The target was the flagellar protein FliJ from Alphaproteobacteria.

Target sequence: MKGMGTLIRVQKWKLDEKRRVISDMENLLASFRTQLDKLNHEQVREQEIAAKDPDAGFIYANYAEAAKLRRENLLNSIADSEKRIEVEREEMSEVFQELKKYEISEETRLRLLKELREKRDQEEMDGFSIEMHRRKSSS

Starting nanobody, numbered sequentially along the chain: DVQLQASGGGSVQAGGSLRLSCVASQNISSFSLIGWYRQVPGSQRERVALILGSLTDYAGSVEGRFTISRDNAKNSIYLQMNNLKPEDSAVYYCRASRSTIYWGQGTQVTVSS

Folding the sequences together gives this model.
């Protein structure tokens, strides 16, 4: 039947689209985690400079306040993005489960049809063999 | 199901500025990933700027010159392009995605030297 095969193809396409979206989001999130690592290294370096130069203490204090705000904003944004990715993964799992239901149903239907055809073919071969046998024995 | 209408392209001299707009037919706050790509004839479409939640990402070639933003109340995505260079000439496409990827129709940007 056209309908089940088409449904399976549509669901596979939806699943592939969701996988691409999630992959794009994960790549961006990895980039933001790298930004956090860079911020951490920058902060350590600025602290070392301030420790060695008495004139740099005021500059470091202003830097540290800005860096604290940048870190907090970045961490909150990363956490929010992680939640968004989790929602997408859960939705993908639902699409995957629906696809598996359709595939199992279609596989079962096709297996039953194959068994019915094999029984019919065997019955036809048995009938042919009986007819061939009758022809030879009636002669 | 979702339509994106891009506008704001045009011709400008190097060093100039343009602001691209993309209006969505549905609430853009429901999308997980939104942004702008660009394409030069004969090349693949390349990332320019993306928003994931409150995180923004820029291609290295435009960082510091381009600013992506959105206005959820107007269902709009913007790209402010400053200090434009001839190599920025391309068709710019907006993107909005969640379970499906939606593209705008494109808007041409041409930068003359």

All structures and outcomes described here were computed, and none was measured in an experiment.

## Variant 1: L52Y

In the binder's CDR2, L52 lay against target residues M25, L28 and S81, with a backbone hydrogen bond to S81. Replacing it with tyrosine was predicted to impair binding. No reliable pose emerged, perhaps because the ring was hard to accommodate in the loop as it then stood.

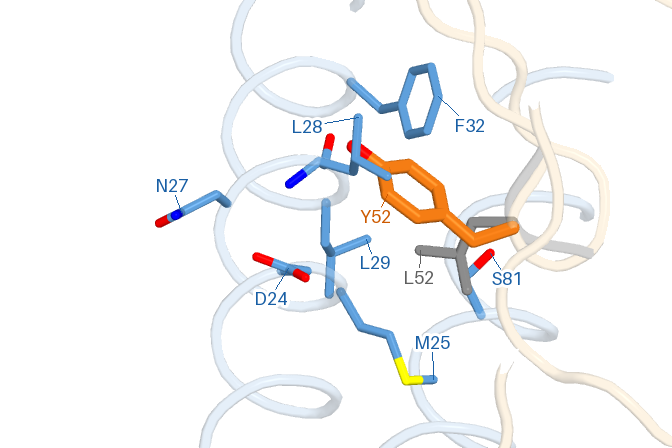
L52Y overlaid on the earlier pose near target M25, L28 and S81, with the old side chain gray, the new one orange and target residues blue. Dashes in these pictures mark polar contacts in a single prediction; the text goes by what most predictions agree on, which may be fewer bonds.

## Variant 2: S99T

S99, in CDR3, rested against the target's K18. Threonine here came out behind in the prediction. The variant could not be placed with confidence, so crowding by the added methyl group was only a possible cause.

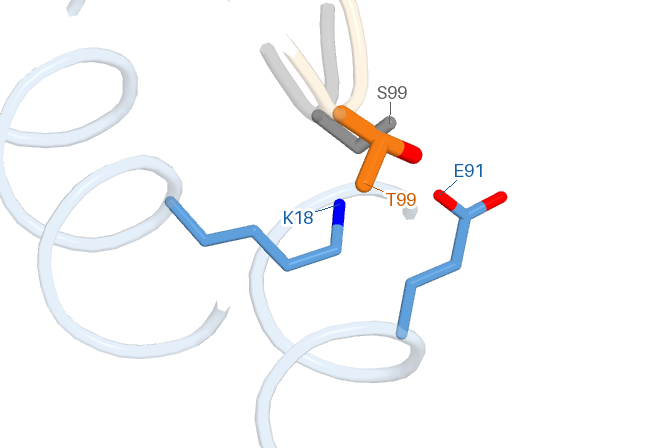
S99T overlaid on the earlier pose, with target K18 and E91.

## Variant 3: R98Y

The neighboring R98 formed salt bridges with target E88 and E91. A tyrosine substitution was predicted to impair binding and left the pose uncertain. A neutral ring probably could not replace the attraction between arginine and two carboxylates.

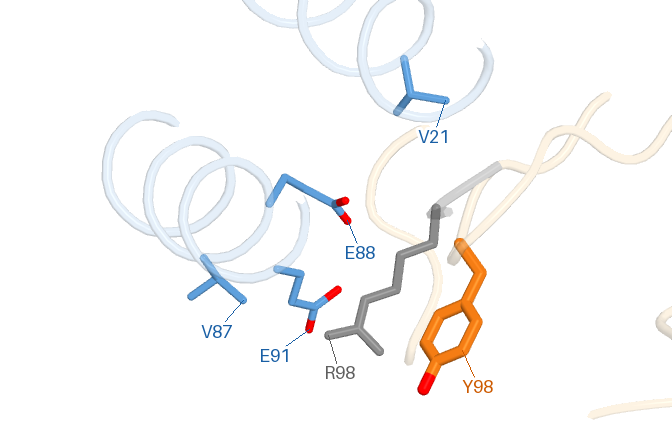
R98Y overlaid on the earlier pose, with target E88 and E91.

## Variant 4: S99G

Glycine removed the S99 side chain beside target K18. This variant fell behind in the prediction, with no dependable pose. Since threonine had also lost, serine's small polar side chain may have suited this spot particularly well.

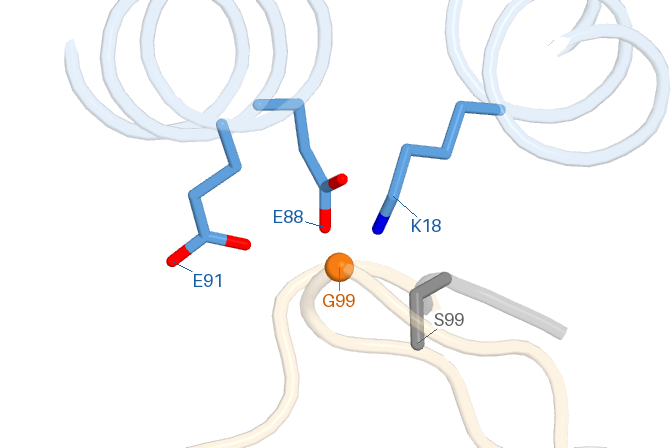
S99G with target K18, E88 and E91.

## Variant 5: T56L

T56, in CDR2, only grazed the target's F32. Leucine was predicted to impair binding. With no trustworthy pose, the contacts offered no explanation, and the starting sequence remained the working design.

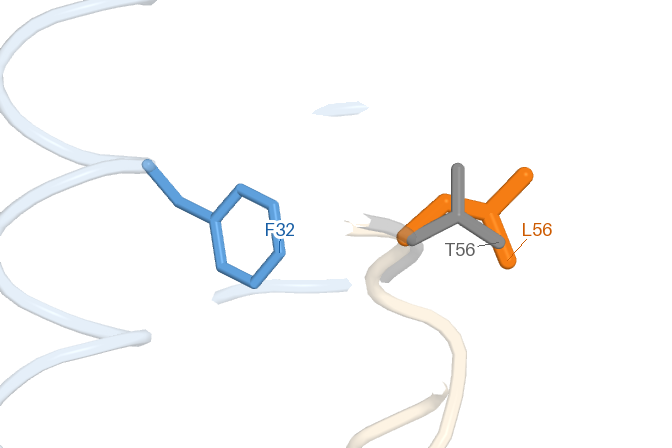
T56L overlaid on the earlier pose, with target F32.

## Variant 6: L55A

The binder's L55 packed against target F32, S77 and I78. Shortening it to alanine was predicted to improve binding, and the variant became the working design.

A55 kept F32 and S77 but no longer reached I78. Hydrogen bonds from binder L52 to target S81 and from binder S54 to target S77 disappeared, as did a close approach between two positive charges, binder R70 and target R84. The smaller side chain may have let the loop settle differently and eased that repulsion.

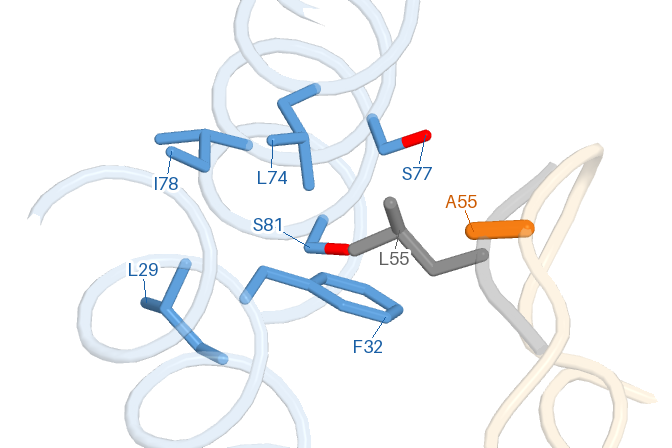
L55A with target F32, S77 and I78.

## Variant 7: L50W

L50, in CDR2, sat against the target's L28. Tryptophan came out behind in the prediction and gave no convincing pose. Its large, rigid ring probably needed more room than this site offered.

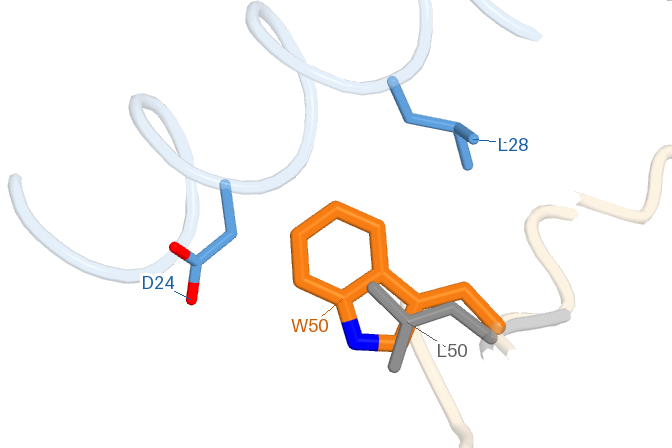
L50W with target D24 and L28.

## Variant 8: S54L

By now the binder's S54 made only glancing contact with target S77 and D80. With leucine there, the variant came out ahead in the prediction and was carried forward. L54 packed against target N76 and D80, suggesting that a longer hydrocarbon side chain could cover helix surface that serine scarcely reached, even beside polar residues.

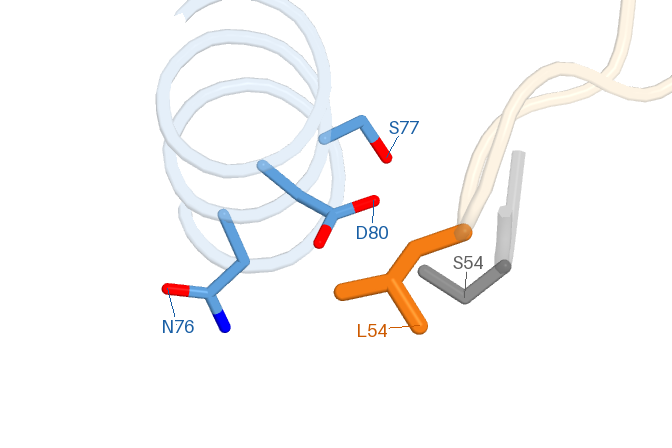
S54L with target N76, S77 and D80.

## Variant 9: L54G

Glycine next replaced L54, which lay against target N76 and D80. The substitution was predicted to impair binding severely, and no reliable pose remained. Lost packing and a more flexible loop were both plausible causes. Leucine stayed.

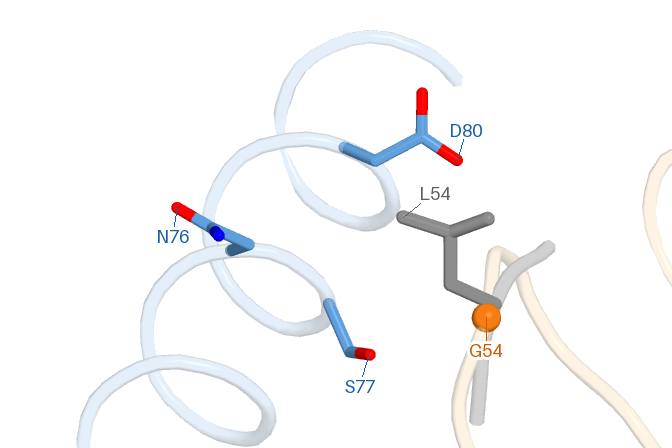
L54G with target N76, S77 and D80.

## Variant 10: L52Y

Tyrosine was tried again at position 52, now alongside L54 and A55, where leucine still touched target M25, L28 and S81. This time it was predicted to improve binding, and it entered the working design.

Y52 kept those partners and added target F32, S77 and D80, with a hydrogen bond to D80 and a backbone hydrogen bond to S77. Binder L54 reached target N73, the backbone of binder T56 bonded to target Q35, and binder R95 packed against target D24. In CDR1, S32 lost target M25 and E88, and L33 lost target D24.

The broad ring appeared to span two target helices. Because the same substitution had lost in the starting design, its benefit evidently depended on one or both of the intervening changes at 54 and 55.

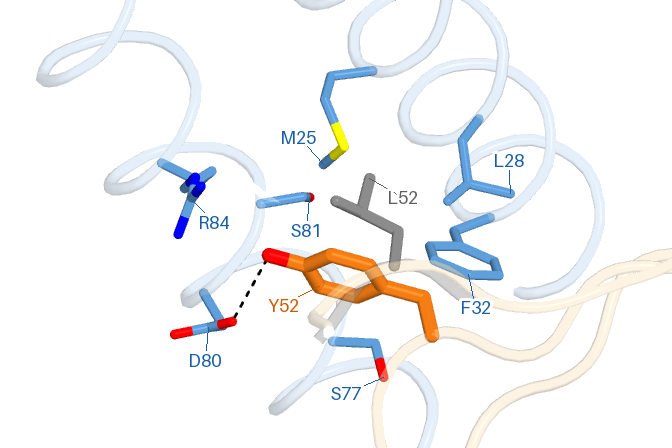
L52Y with target M25, L28, F32, S77, D80 and S81.

## Variant 11: L50V and T100I

Two substitutions came together: valine for L50, which now just brushed target L28, and isoleucine for CDR3's T100, which just brushed target E17. The pair came out ahead in the prediction, and both were kept.

V50 packed against L28, whereas I100 had no consistent target contact. In the binder's framework, Y37 gained packing and a hydrogen bond with target D24, and R47 bonded to that residue's backbone. Binder R95 stopped packing against D24, and binder R98 lost contact with the like-charged target R84. A closer framework fit may have helped, but neither substitution could be credited alone.

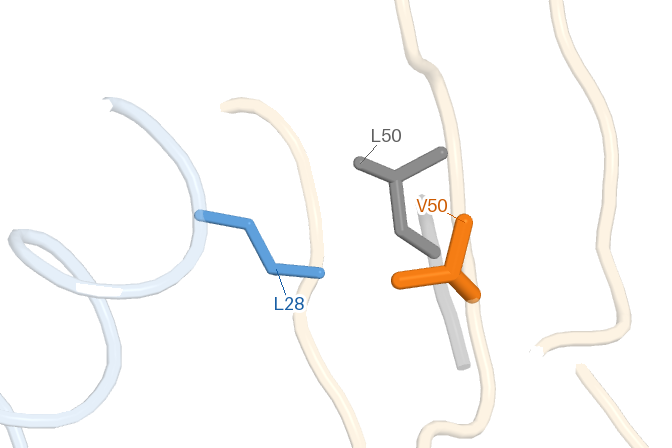
L50V with target L28.

## Variant 12: I101L

I101, in CDR3, packed against the target's V21. Its isomer leucine was predicted to impair binding, so isoleucine was retained. L101 hardly reached V21, and binder D57 lost its packing on target F32, although binder R98 gained a backbone hydrogen bond to target R84. Isoleucine's branch near the backbone probably met V21 better.

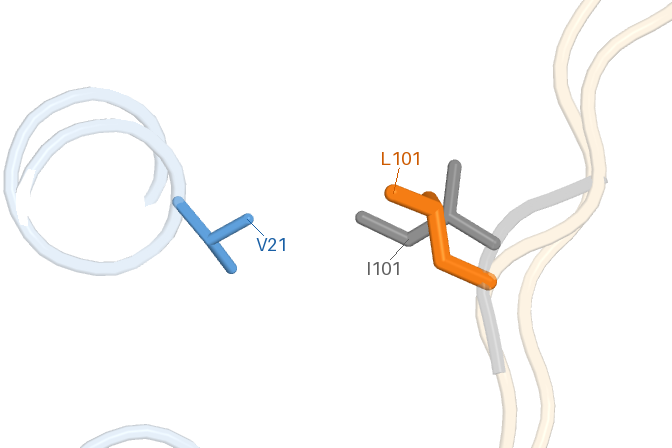
I101L with target V21.

## Variant 13: G53R

G53, in CDR2, lightly touched target S77. Arginine put the variant far behind in the prediction, without a credible pose. The loop may have needed glycine's small size or backbone freedom, which the prospect of pairing with the nearby target D80 did not offset.

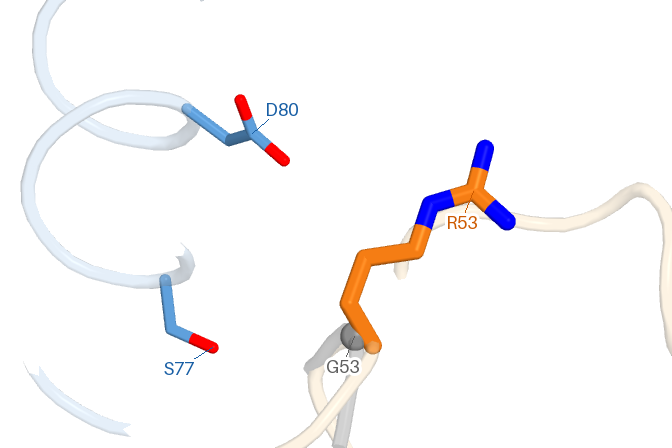
G53R overlaid on the earlier pose, with target S77 and D80.

## Variant 14: A55L

The binder's A55 now nestled against target F32 and L74. Restoring leucine was predicted to impair binding greatly, and alanine stayed.

L55 added contact with target S77, and binder R47 bonded to target N27. However, the backbone hydrogen bonds from binder Y52 to target S77 and from binder T56 to target Q35 vanished, along with binder D57's packing on F32. The larger side chain seemed to prop the loop away from the target, consistent with alanine's earlier advantage.

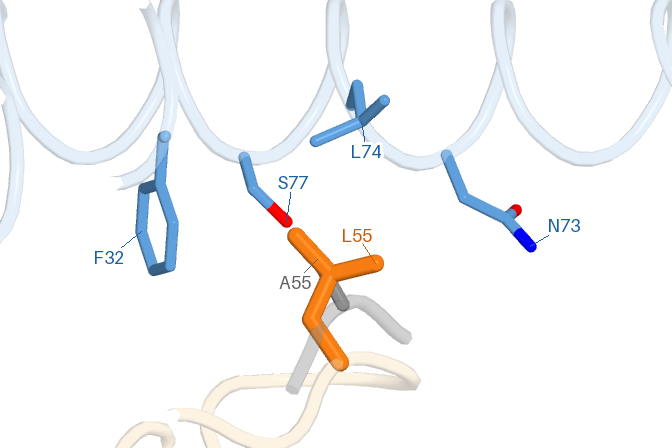
A55L with target F32, L74 and S77.

## Variant 15: Y52L

Y52 contacted target M25, L28, F32, S77, D80 and S81, with a backbone hydrogen bond to S77. Reverting it to leucine came out far behind in the prediction.

L52 reached only M25, L28 and S81, and the pose shifted. Binder S32 regained target M25 and E88, and the backbone of binder L54 bonded to target D80, but binder Y37 and R47 lost their hydrogen bonds to target D24. Tyrosine apparently helped position the whole nanobody.

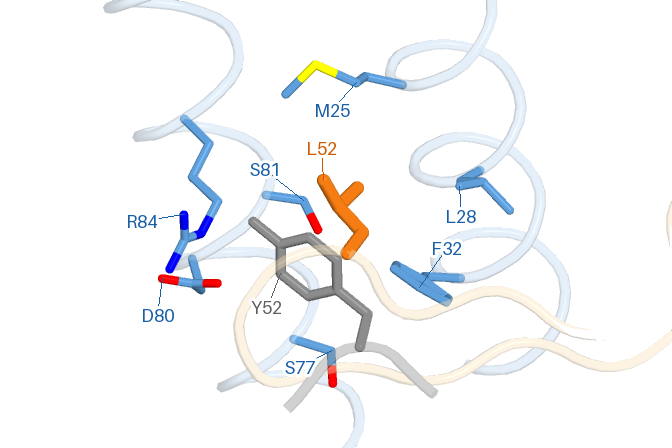
Y52L with target M25, L28, F32 and S81.

## Variant 16: Y52K

Lysine was then placed at the same site, where Y52 lay between the target's M25, L28 and F32 and its S77, D80 and S81. The prediction was for greatly impaired binding, with no settled pose. A flexible, charged chain was probably a poor substitute for a ring on this partly hydrophobic surface.

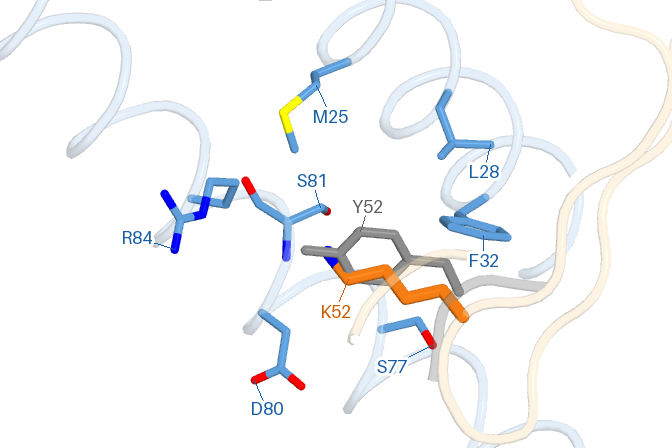
Y52K overlaid on the earlier pose, with target M25, L28, F32 and D80.

## Variant 17: Y52F

Phenylalanine removed only the hydroxyl from Y52, the residue spanning those two target helices. Even this small change came out far behind in the prediction.

F52 kept target M25, L28, F32 and S81, but exchanged S77 and D80 for R84 as the pose shifted. Binder L33 gained target L28 and binder L54 engaged D80, while binder Y37 and R47 again lost their hydrogen bonds to target D24. The hydroxyl seemed to help orient the ring, although the contacts did not show exactly how.

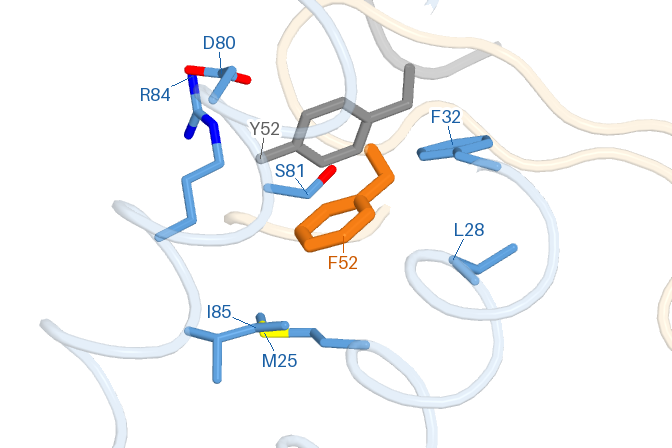
Y52F with target M25, L28, F32, S81 and R84.

## The final design

Variant 11 was the best overall, carrying L50V, L52Y, S54L, L55A and T100I. It came out far ahead of the starting nanobody in the prediction, with a confidently modelled interface.

Final sequence: DVQLQASGGGSVQAGGSLRLSCVASQNISSFSLIGWYRQVPGSQRERVAVIYGLATDYAGSVEGRFTISRDNAKNSIYLQMNNLKPEDSAVYYCRASRSIIYWGQGTQVTVSS

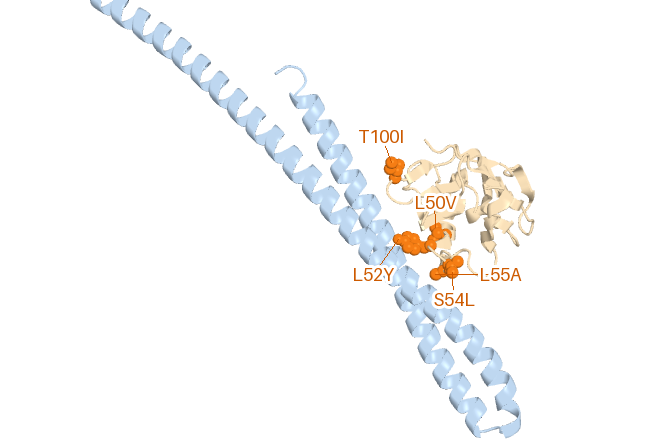
The final complex, with the target pale blue, the binder pale orange and the side chains that differ from the start as orange spheres.

## What the predictions favored

CDR2 carried much of the interface, covering the target's hydrophobic M25, L28 and F32 and the adjacent helix. The predictions favored tyrosine at 52, once the loop also held leucine at 54 and a small alanine at 55, which ended up against target N73 and against F32 and L74, respectively. Glycine was preferred to arginine at 53, and threonine to leucine at 56. Valine at 50 fitted against target L28, though it was tested only together with T100I.

Around this core, the target's D24 took hydrogen bonds from binder Y37 and R47 and salt bridges from R47 and R95. Binder T56 and D57 bonded to target Q35, D57 also to target S31, and isoleucine at 101 covered target V21 better than leucine did.

The predictions disfavored tryptophan at 50, glycine at 54, leucine at 55, and leucine, lysine or phenylalanine at 52 in the finished loop. In the starting design, they also went against R98Y and both replacements of S99.